# Mutating a minibinder against a Ger(x)C family spore germination protein

The target is the Ger(x)C family spore germination C-terminal domain-containing protein from Bacillaceae.

Target sequence: MNGDMAFKVSKGQQEGQAVLTSIYGEKIESVSKHESETKVTYNITLHGMVKDYPGWLDLRRMKNYKLLTRQLEKQINNDLLKLLLKFQDHEVDPLGVGDLVRAHSKKWNEEEFYETVYPKVTFDINLSIKLHKSGIGE

Starting binder sequence: QQKSEDEKQEVIREVLDMLVEVLEEEEEEEEEEEEEDEEKKELDRSLYRAARILFIIIFRSGGKTDESRERKLERFKRSIRKLLRRLRRRRRQ

Structure prediction before any mutation:
């Protein structure tokens, strides 16, 4: 595990791969409850350096930079959502959704939450990716 | 500093190995009923990538907080071990 991550990228009929390195980030969680629906929102900012990208995707041009970031955001958003749904489906809570919701509740019943609420929790992921160096974002 | 970064990388590797074990355990169960295909391989890459990003956020965050980071990691490990035990039980049935 060397820290590099590869992602498919495209522009029209052109396809290729972008490789990111030195990835780090942060998240901020929030909980909202509306009409018996519990929603957990993850606001995530990721930073990374572009190690490699296709020649047709000149990142010095702002349009190409935005194209790349939007495609990365979509792919990573989908990946994270799939993983969260898998945890939910297997009735495990590695991220501590229960603890997060408990902190926003006056009354708490852990068994009831995991039996009736957690399976129906919806997740919303707001992902922002910032790419650094290599002439990006002229 | 250097030791702290090496320790963080070791913990990340441990957690990723546990997640890979979970994914492999789940795949073995499914493969007994299904043939390998391209959709399954893509799902594995997607899940592995997501797991790496999730742990990067936990360990390489901008670091504002908090002594609870270790507790969050232990909860994560505990939850994944629980999932592995459930998957192993299904194989015995």
């Amino acid at each position: 595990m060397n820290g590099d991550m590869a992602f498919k990228v495209s522009k029209g009929q052109q396809e290729g791969q972008a490789v990111l390195t030195s990835i780090y980030g942060e998240k901020i969680e929030s909980v909202s409850k509306h009409e018996s629906e519990t929603k957990v929102t993850y606001n995530i900012t990721l930073h990374g350096m572009v190690k490699d990208y296709p020649g047709w995707l000149d990142l010095r041009r702002m349009k190409n930079y935005k194209l790349l970031t939007r495609q990365l955001e979509k792919q990573i958003n989908n990946d994270l959502l799939k993983l969260l749904l898998k945890f939910q489906d297997h009735e495990v809570d590695p991220l501590g959704v229960g603890d997060l919701v408990r902190a926003h509740s006056k009354k708490w019943n852990e068994e009831e939450f995991y039996e009736t609420v957690y399976p129906k929790v919806t997740f919303d992921i707001n992902l922002s990716i910032k790419l650094h160096k290599s002439g990006i974002g002229e | 500093q250097q030791k702290s970064e090496d320790e963080k990388q070791e913990v990340i590797r441990e957690v990723l190995d546990m997640l890979v074990e979970v994914l492999e355990e789940e795949e073995e169960e499914e493969e007994e009923e299904e043939e390998e295909d391209e959709e399954k391989k893509e799902l594995d890459r997607s899940l592995y990538r997501a797991a790496r990003i999730l742990f990067i956020i936990i360990f390489r965050s901008g670091g504002k907080t908090d002594e609870s980071r270790e507790r969050k990691l232990e909860r994560f490990k505990r939850s994944i071990r629980k999932l592995l035990r459930r998957l192993r039980r299904r194989r015995r049935q």

All structures and binding effects described here are computed rather than measured, and they may be mistaken.

## Trial 1: L43W

L43W, in binder helix 2, leaves predicted affinity about the same as that of the parent, the best design so far, which here is the starting sequence. Leucine only grazes target K82, whereas tryptophan packs against it. An indole can lie along a lysine's hydrocarbon stem, but the added contact brings no clear benefit, and the mutation is not kept.

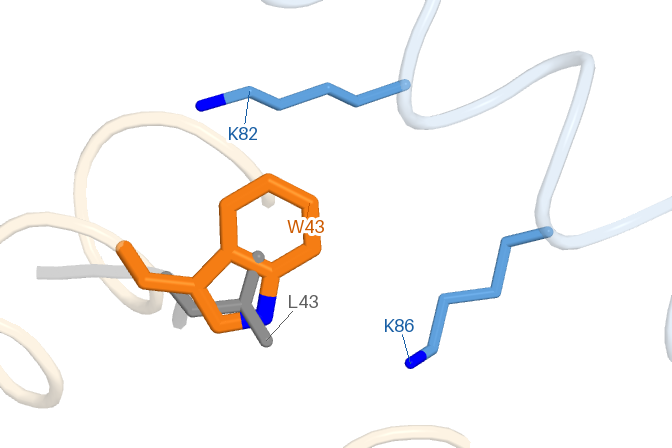
L43W beside target K82 and K86, with the old side chain in gray, the new one in orange and target residues in blue. Here and below, any dashes link polar atoms that lie close in one sampled model; the text counts only contacts that most of the models share.

## Trial 2: E42M/S79D

With E42M/S79D, predicted binding hardly changes. In helix 2, methionine gives up the glutamate's marginal contact with target K8. In helix 3, aspartate preserves the serine's hydrogen bond to the target D93 backbone and packs along V92 to P94. Binder R75 and R86 each lose a backbone hydrogen bond to the target, possibly offsetting that packing. The parent stays.

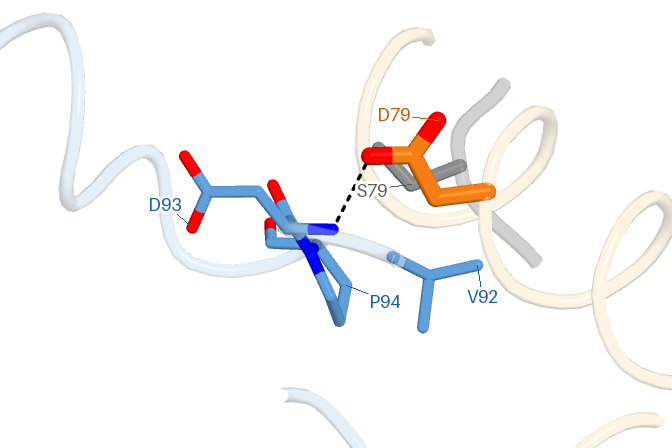
S79D with target V92, D93 and P94.

## Trial 3: R13F

R13F is predicted to bind about as tightly as the parent. This helix 1 arginine just reaches target M1, and phenylalanine packs on it properly. Aromatic rings suit methionine, but a chain terminus is often mobile and may make a poor anchor. The mutation is set aside.

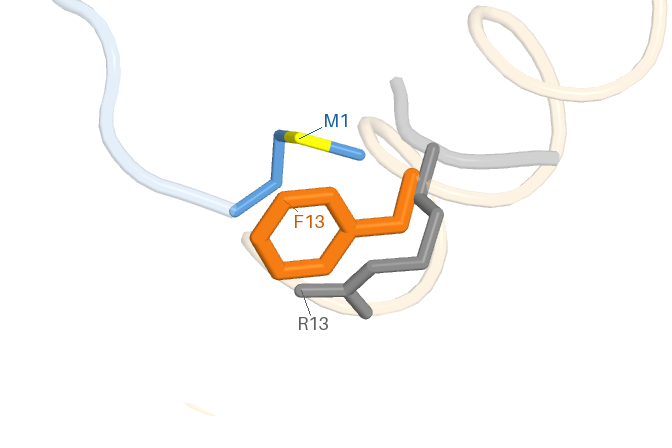
R13F next to target M1.

## Trial 4: L19A/I53D

The L19A/I53D variant is predicted to bind more weakly and is discarded. It cannot be placed reliably on the target, so only the old contacts offer clues. Binder L19, in helix 1, brushes target F87, while I53, in helix 2, nestles among target M5, L46, I76 and L80. Burying a carboxylate in such hydrophobic surroundings is costly, which makes I53D the likelier cause, although L19A may contribute.

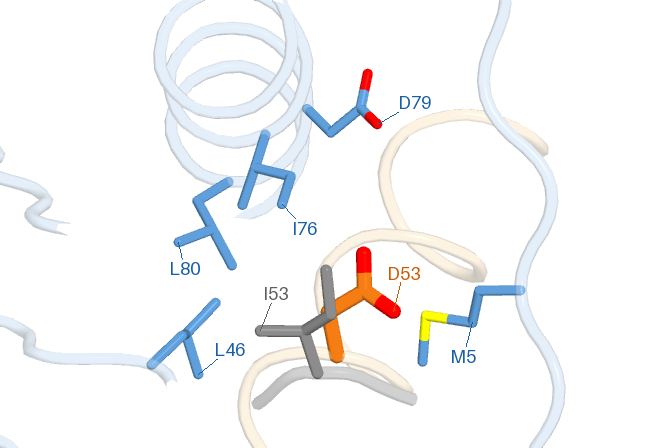
I53D, with the variant laid onto the parent's pose, among target M5, L46, I76, D79 and L80.

## Trial 5: R86Y

Predicted affinity holds steady with R86Y. The helix 3 arginine forms a salt bridge with target E91 and hydrogen bonds to the backbone of H90 and E91; tyrosine merely skims H90. Binder L23 gains contact with target K86, while other contacts lapse. The arginine's bonds may be worth little because water competes for them. R86 remains.

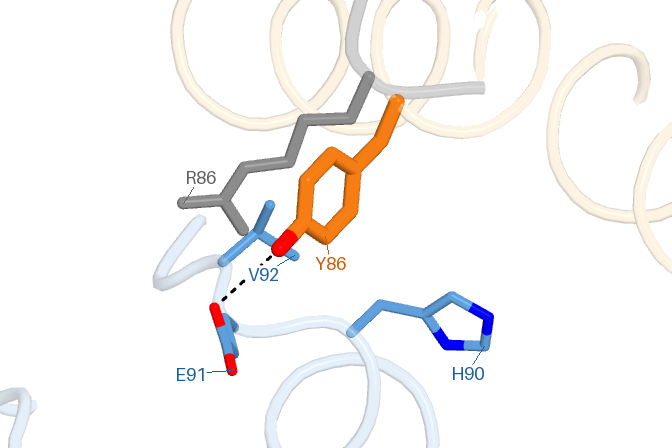
R86Y with target H90, E91 and V92.

## Trial 6: L47I/I57L

L47I/I57L, both in helix 2, has little effect on predicted binding. Binder L47 lies against target K82, L83 and K86, of which isoleucine retains only K86. At binder position 57, leucine keeps target K27 and I44, loses L46 and reaches G25 and E26. Moving the side-chain branches seems to redistribute packing without improving it, and neither change is kept.

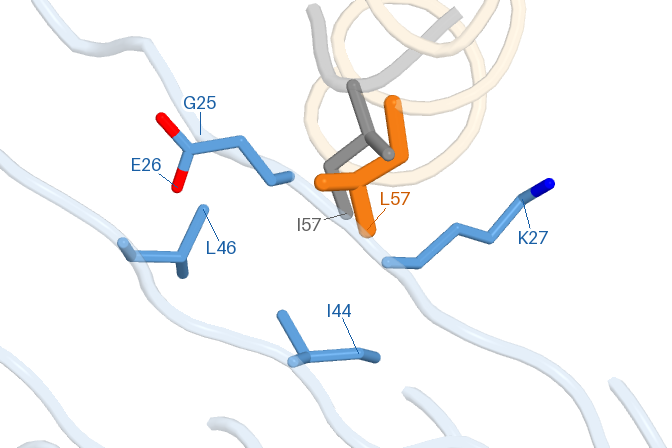
I57L with target G25, E26, K27, I44 and L46.

## Trial 7: E26D/L47M

For E26D/L47M, the prediction matches the parent's closely. Though shorter, aspartate in helix 1 maintains the glutamate's salt bridge to target K86 and hydrogen bond to H90. Methionine at binder position 47 still packs on target K82 and L83 but leaves K86. Each mutation preserves the original chemistry, which plausibly explains the tie. The parent is unchanged.

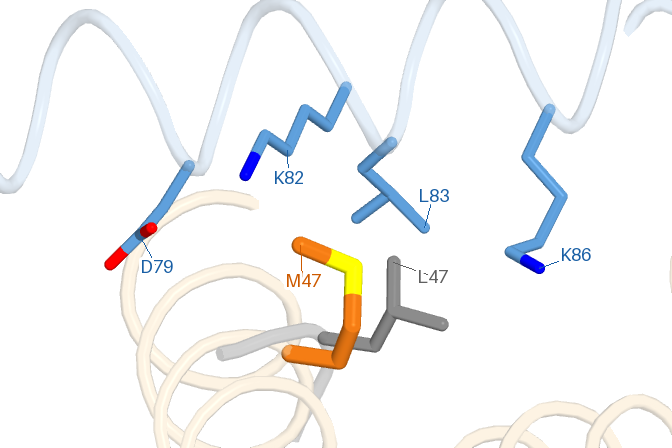
L47M with target D79, K82, L83 and K86.

## Trial 8: R75E/L83V

R75E/L83V, in helix 3, produces no clear shift in predicted affinity. Glutamate forfeits the arginine's salt bridge to target D99, hydrogen bond to the L95 backbone and contact with G96, resting on P94 instead. Valine is too short to reproduce the leucine's packing on target H90 and V92. The contacts do not explain why these losses are tolerated. The pair is not adopted.

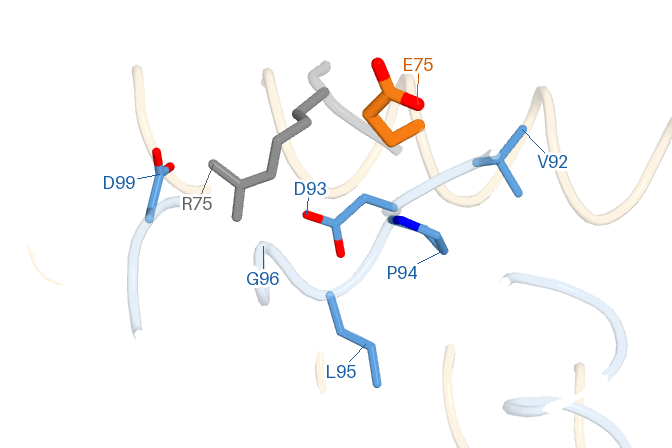
R75E with target V92, D93, P94, L95, G96 and D99.

## Trial 9: I57L

On its own, I57L is predicted to bind much like the parent. Leucine retains the isoleucine's contacts with target K27, I44 and L46 and adds G25 and E26, while binder F76 loses target L95. Either hydrophobic isomer appears able to cover these target strands, and isoleucine stays.

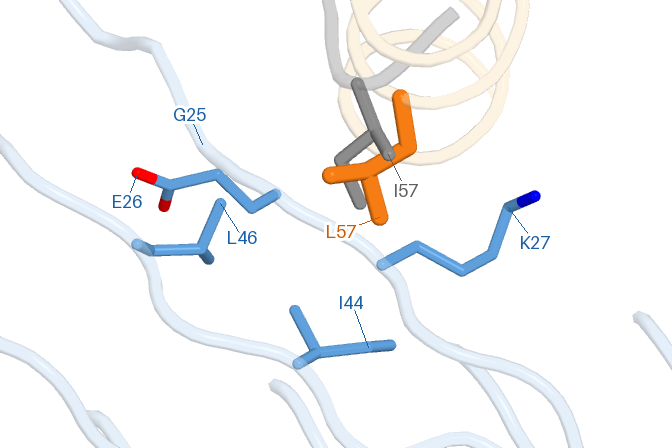
I57L alone, against target G25, E26, K27, I44 and L46.

## Trial 10: R49Y/R75F

Predicted affinity neither rises nor falls appreciably with R49Y/R75F. In helix 2, tyrosine loses the salt bridge to target D79 but keeps the hydrogen bond to the A6 backbone and packs on M5, A6 and F7. Phenylalanine at binder position 75 retains only target G96. Aromatic packing may compensate for the missing polar bonds, but both arginines remain in the parent.

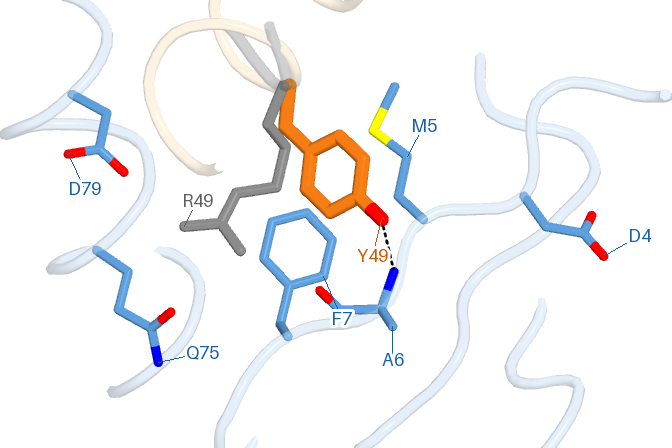
R49Y with target D4, M5, A6, F7, Q75 and D79.

## Trial 11: S46Y/L47Y

S46Y/L47Y leaves predicted binding essentially level. At binder position 46, in helix 2, a hydrogen bond to target D79 gives way to packing on that residue. The neighboring tyrosine touches target K82 and K86 but not L83, with which binder A50 also loses contact. The rings apparently fit along this charged surface without adding grip, and they are not retained.

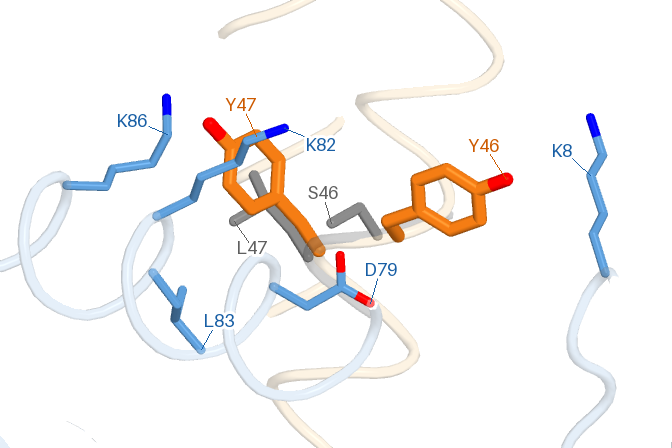
S46Y and L47Y with target K8, D79, K82, L83 and K86.

## Trial 12: L83M

L83M makes no real difference to predicted affinity. Methionine in helix 3 packs on target H90 and V92 just as leucine does. A flexible hydrophobic side chain of similar size seems an equivalent substitute, so leucine stays.

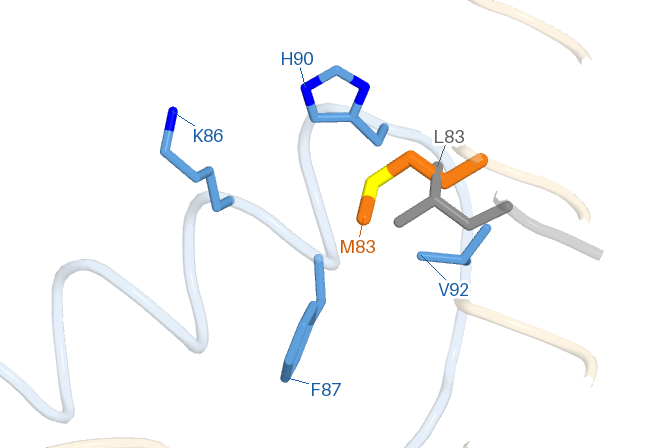
L83M with target K86, F87, H90 and V92.

## Trial 13: S46N/L47A

The S46N/L47A variant is predicted to bind about as well as the parent. Asparagine loses the serine's hydrogen bond to target D79, and alanine makes no lasting contact. Meanwhile, binder V22 and L23 meet target K86 and L83, respectively. Helix 1 may be compensating, which suggests that binder L47 is dispensable. The parent is retained.

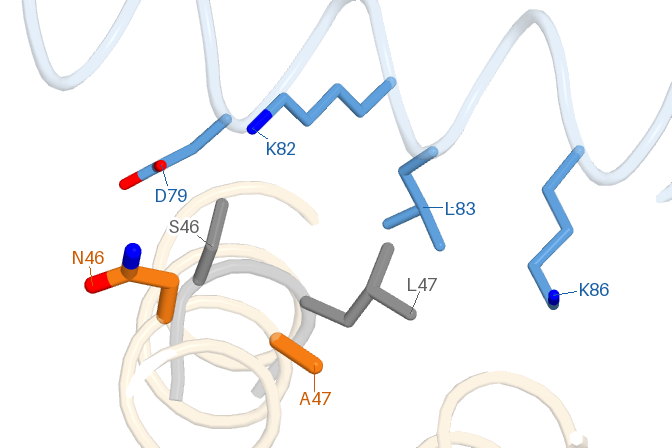
S46N and L47A with target D79, K82, L83 and K86.

## Trial 14: E26I

With E26I, predicted affinity barely moves. Isoleucine packs on target K86 and H90 but cannot form the glutamate's salt bridge or hydrogen bond. Binder E30, one helical turn away, now pairs with K86. A neighboring acid can take over a salt bridge, and this may mask the loss. E26 stays.

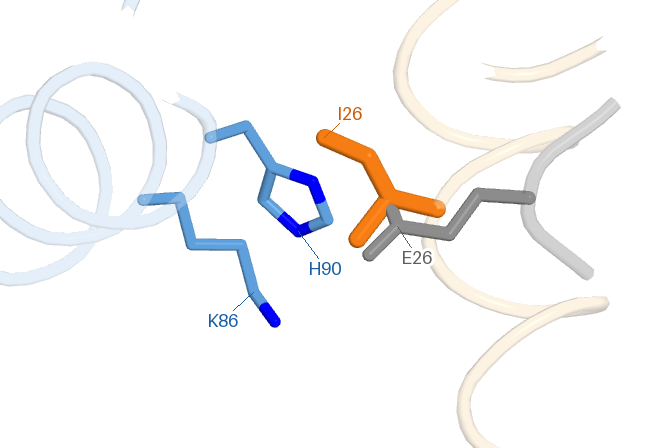
E26I with target K86 and H90.

## Trial 15: R13N

R13N is also neutral for predicted binding and is not kept. The shorter asparagine loses the arginine's faint contact with target M1. Since neither strengthening this contact with phenylalanine nor removing it matters, binder position 13 probably contributes little.

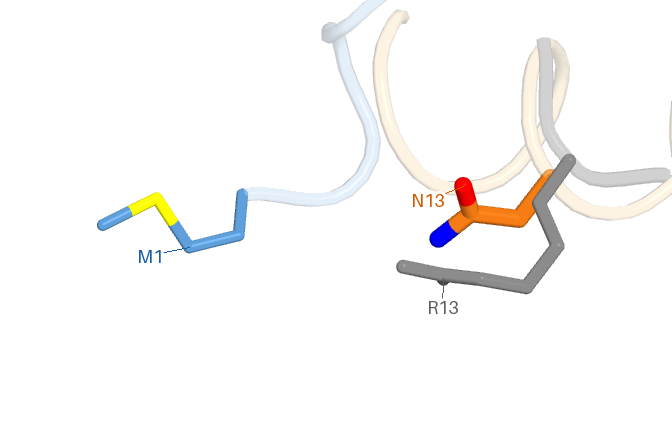
R13N near target M1.

## Trial 16: I53T

I53T is predicted to bind far more tightly and becomes the parent. Whereas isoleucine contacts target M5, L46, I76 and L80, threonine packs only on I76. Elsewhere, binder L19 gains packing on target L83, Y48 on target G3 and R49 on target M5. Binder L47 withdraws from target L83 and K86, and A50 from target L80.

These scattered changes suggest that a smaller side chain lets helix 2 settle differently. Threonine keeps isoleucine's β-branch and a methyl group for hydrophobic packing, and it avoids the charge that aspartate brought to this site in trial 4. A residue can thus touch less of the target while the whole interface is predicted to improve.

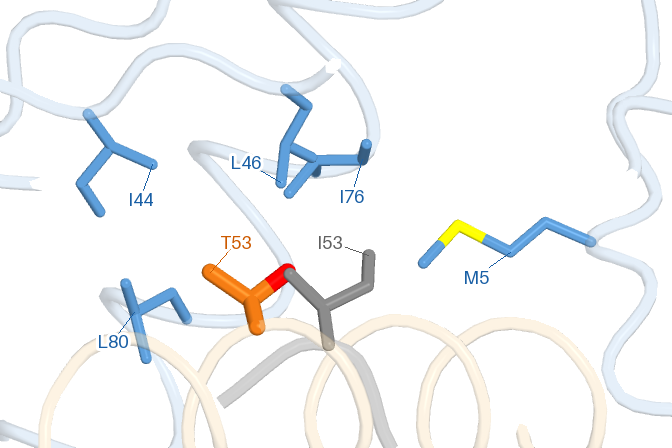
I53T with target M5, I44, L46, I76 and L80.

## Trial 17: R52H/K72R

Predicted affinity rises with R52H/K72R, and both mutations are carried forward. In the parent, R52 in helix 2 hydrogen bonds to the backbone of target G3 and I23 and packs on G3 and M5. Histidine instead packs on M5 and I23, while binder K8 takes up a hydrogen bond to the I23 backbone. Binder I57 also gains target L95.

In helix 3, K72 has no persistent target contact, and its replacement lies near the like-charged target K27, which is not obviously helpful. The compact histidine ring may suit its nonpolar neighbors, but the effects of the two mutations cannot be separated.

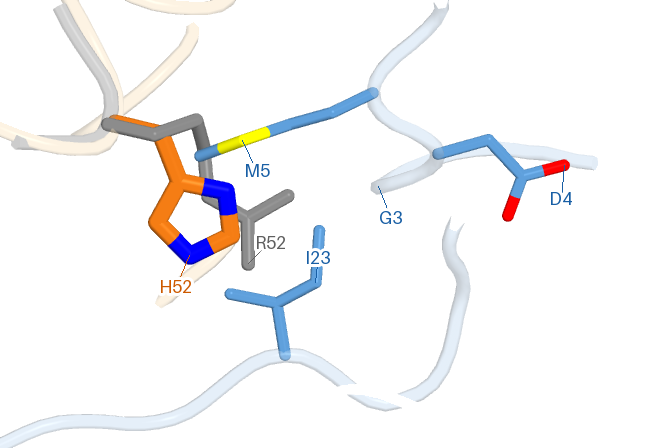
R52H with target G3, D4, M5 and I23.

## Trial 18: L54I/K64A

L54I/K64A is predicted to bind more tightly still and gives the next parent. In helix 2, leucine packs on target L80 and L95, and isoleucine keeps only L95. In the binder's loop, K64 has no regular partner, while alanine lightly touches target E29, L100 and A103. A smaller, uncharged residue might let the loop approach more easily, or isoleucine might fit better. The contacts do not settle the cause, and neither mutation is tested alone.

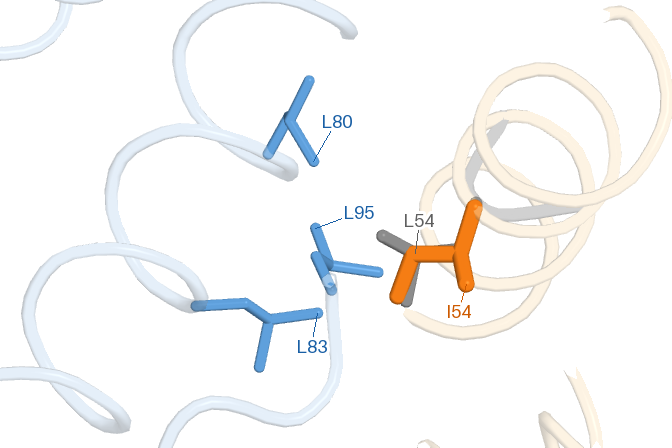
L54I with target L80, L83 and L95.

## Trial 19: I57L

In this parent, I57L leaves predicted affinity about unchanged. Leucine preserves the backbone hydrogen bond to target K27 and the packing on K27, Y42, I44 and L80, losing only L95. Although its surroundings have changed since trial 9, the position again seems to accept either isomer. Isoleucine is kept.

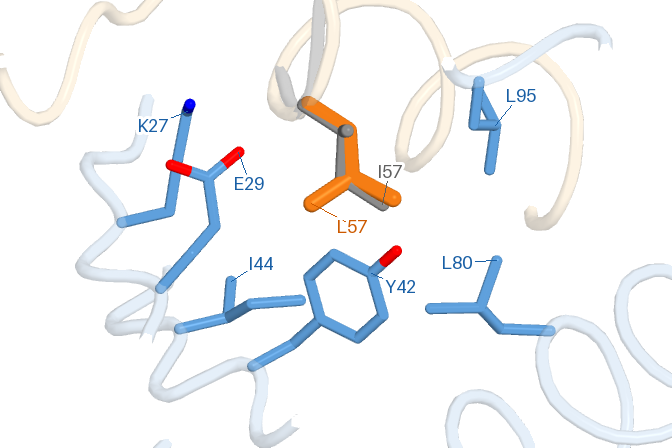
I57L with target K27, E29, Y42, I44, L80 and L95.

## The resulting design

The best design carries R52H/I53T/L54I/K64A/K72R. It is predicted to bind far more tightly than the starting binder, with a confidently modelled interface.

Final binder sequence: QQKSEDEKQEVIREVLDMLVEVLEEEEEEEEEEEEEDEEKKELDRSLYRAAHTIFIIIFRSGGATDESRERRLERFKRSIRKLLRRLRRRRRQ

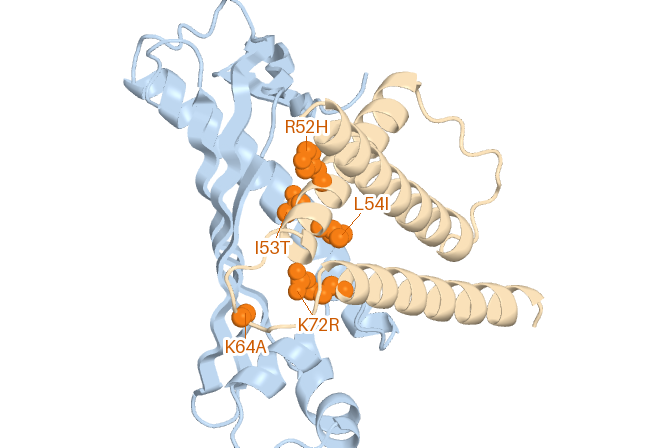
The whole final complex, with the target in pale blue, the binder in pale orange and the side chains that differ from the start as orange spheres.

## What this target wants from a binder

The predictions favor a closely fitted helix 2. The clearest preference is at binder position 53, where small, uncharged threonine against target I76 does much better than isoleucine. Around it, H52 packs on target M5 and I23, I54 and I58 on target L95, and isoleucine or leucine at 57 on target Y42, I44 and L80. H52 and I54 are favored only as tested, together with R72 and A64, respectively.

Binder F76 and I80 extend the hydrophobic surface over target F87, P94 and L95, and leucine or methionine at 83 covers target H90 and V92. Backbone hydrogen bonds link binder I57 and G62 to target K27. Binder E26, R49 and R75 complement the charges of target K86, D79 and D99, though variants lacking these salt bridges hold their predicted affinity in the starting background.

The predictions argue against crowding position 53 and, less certainly, against placing a negative charge there. They give no reward for the aromatic residues tried at binder positions 13, 43, 46, 47 and 86, favoring a better fit at the center over more bulk around it.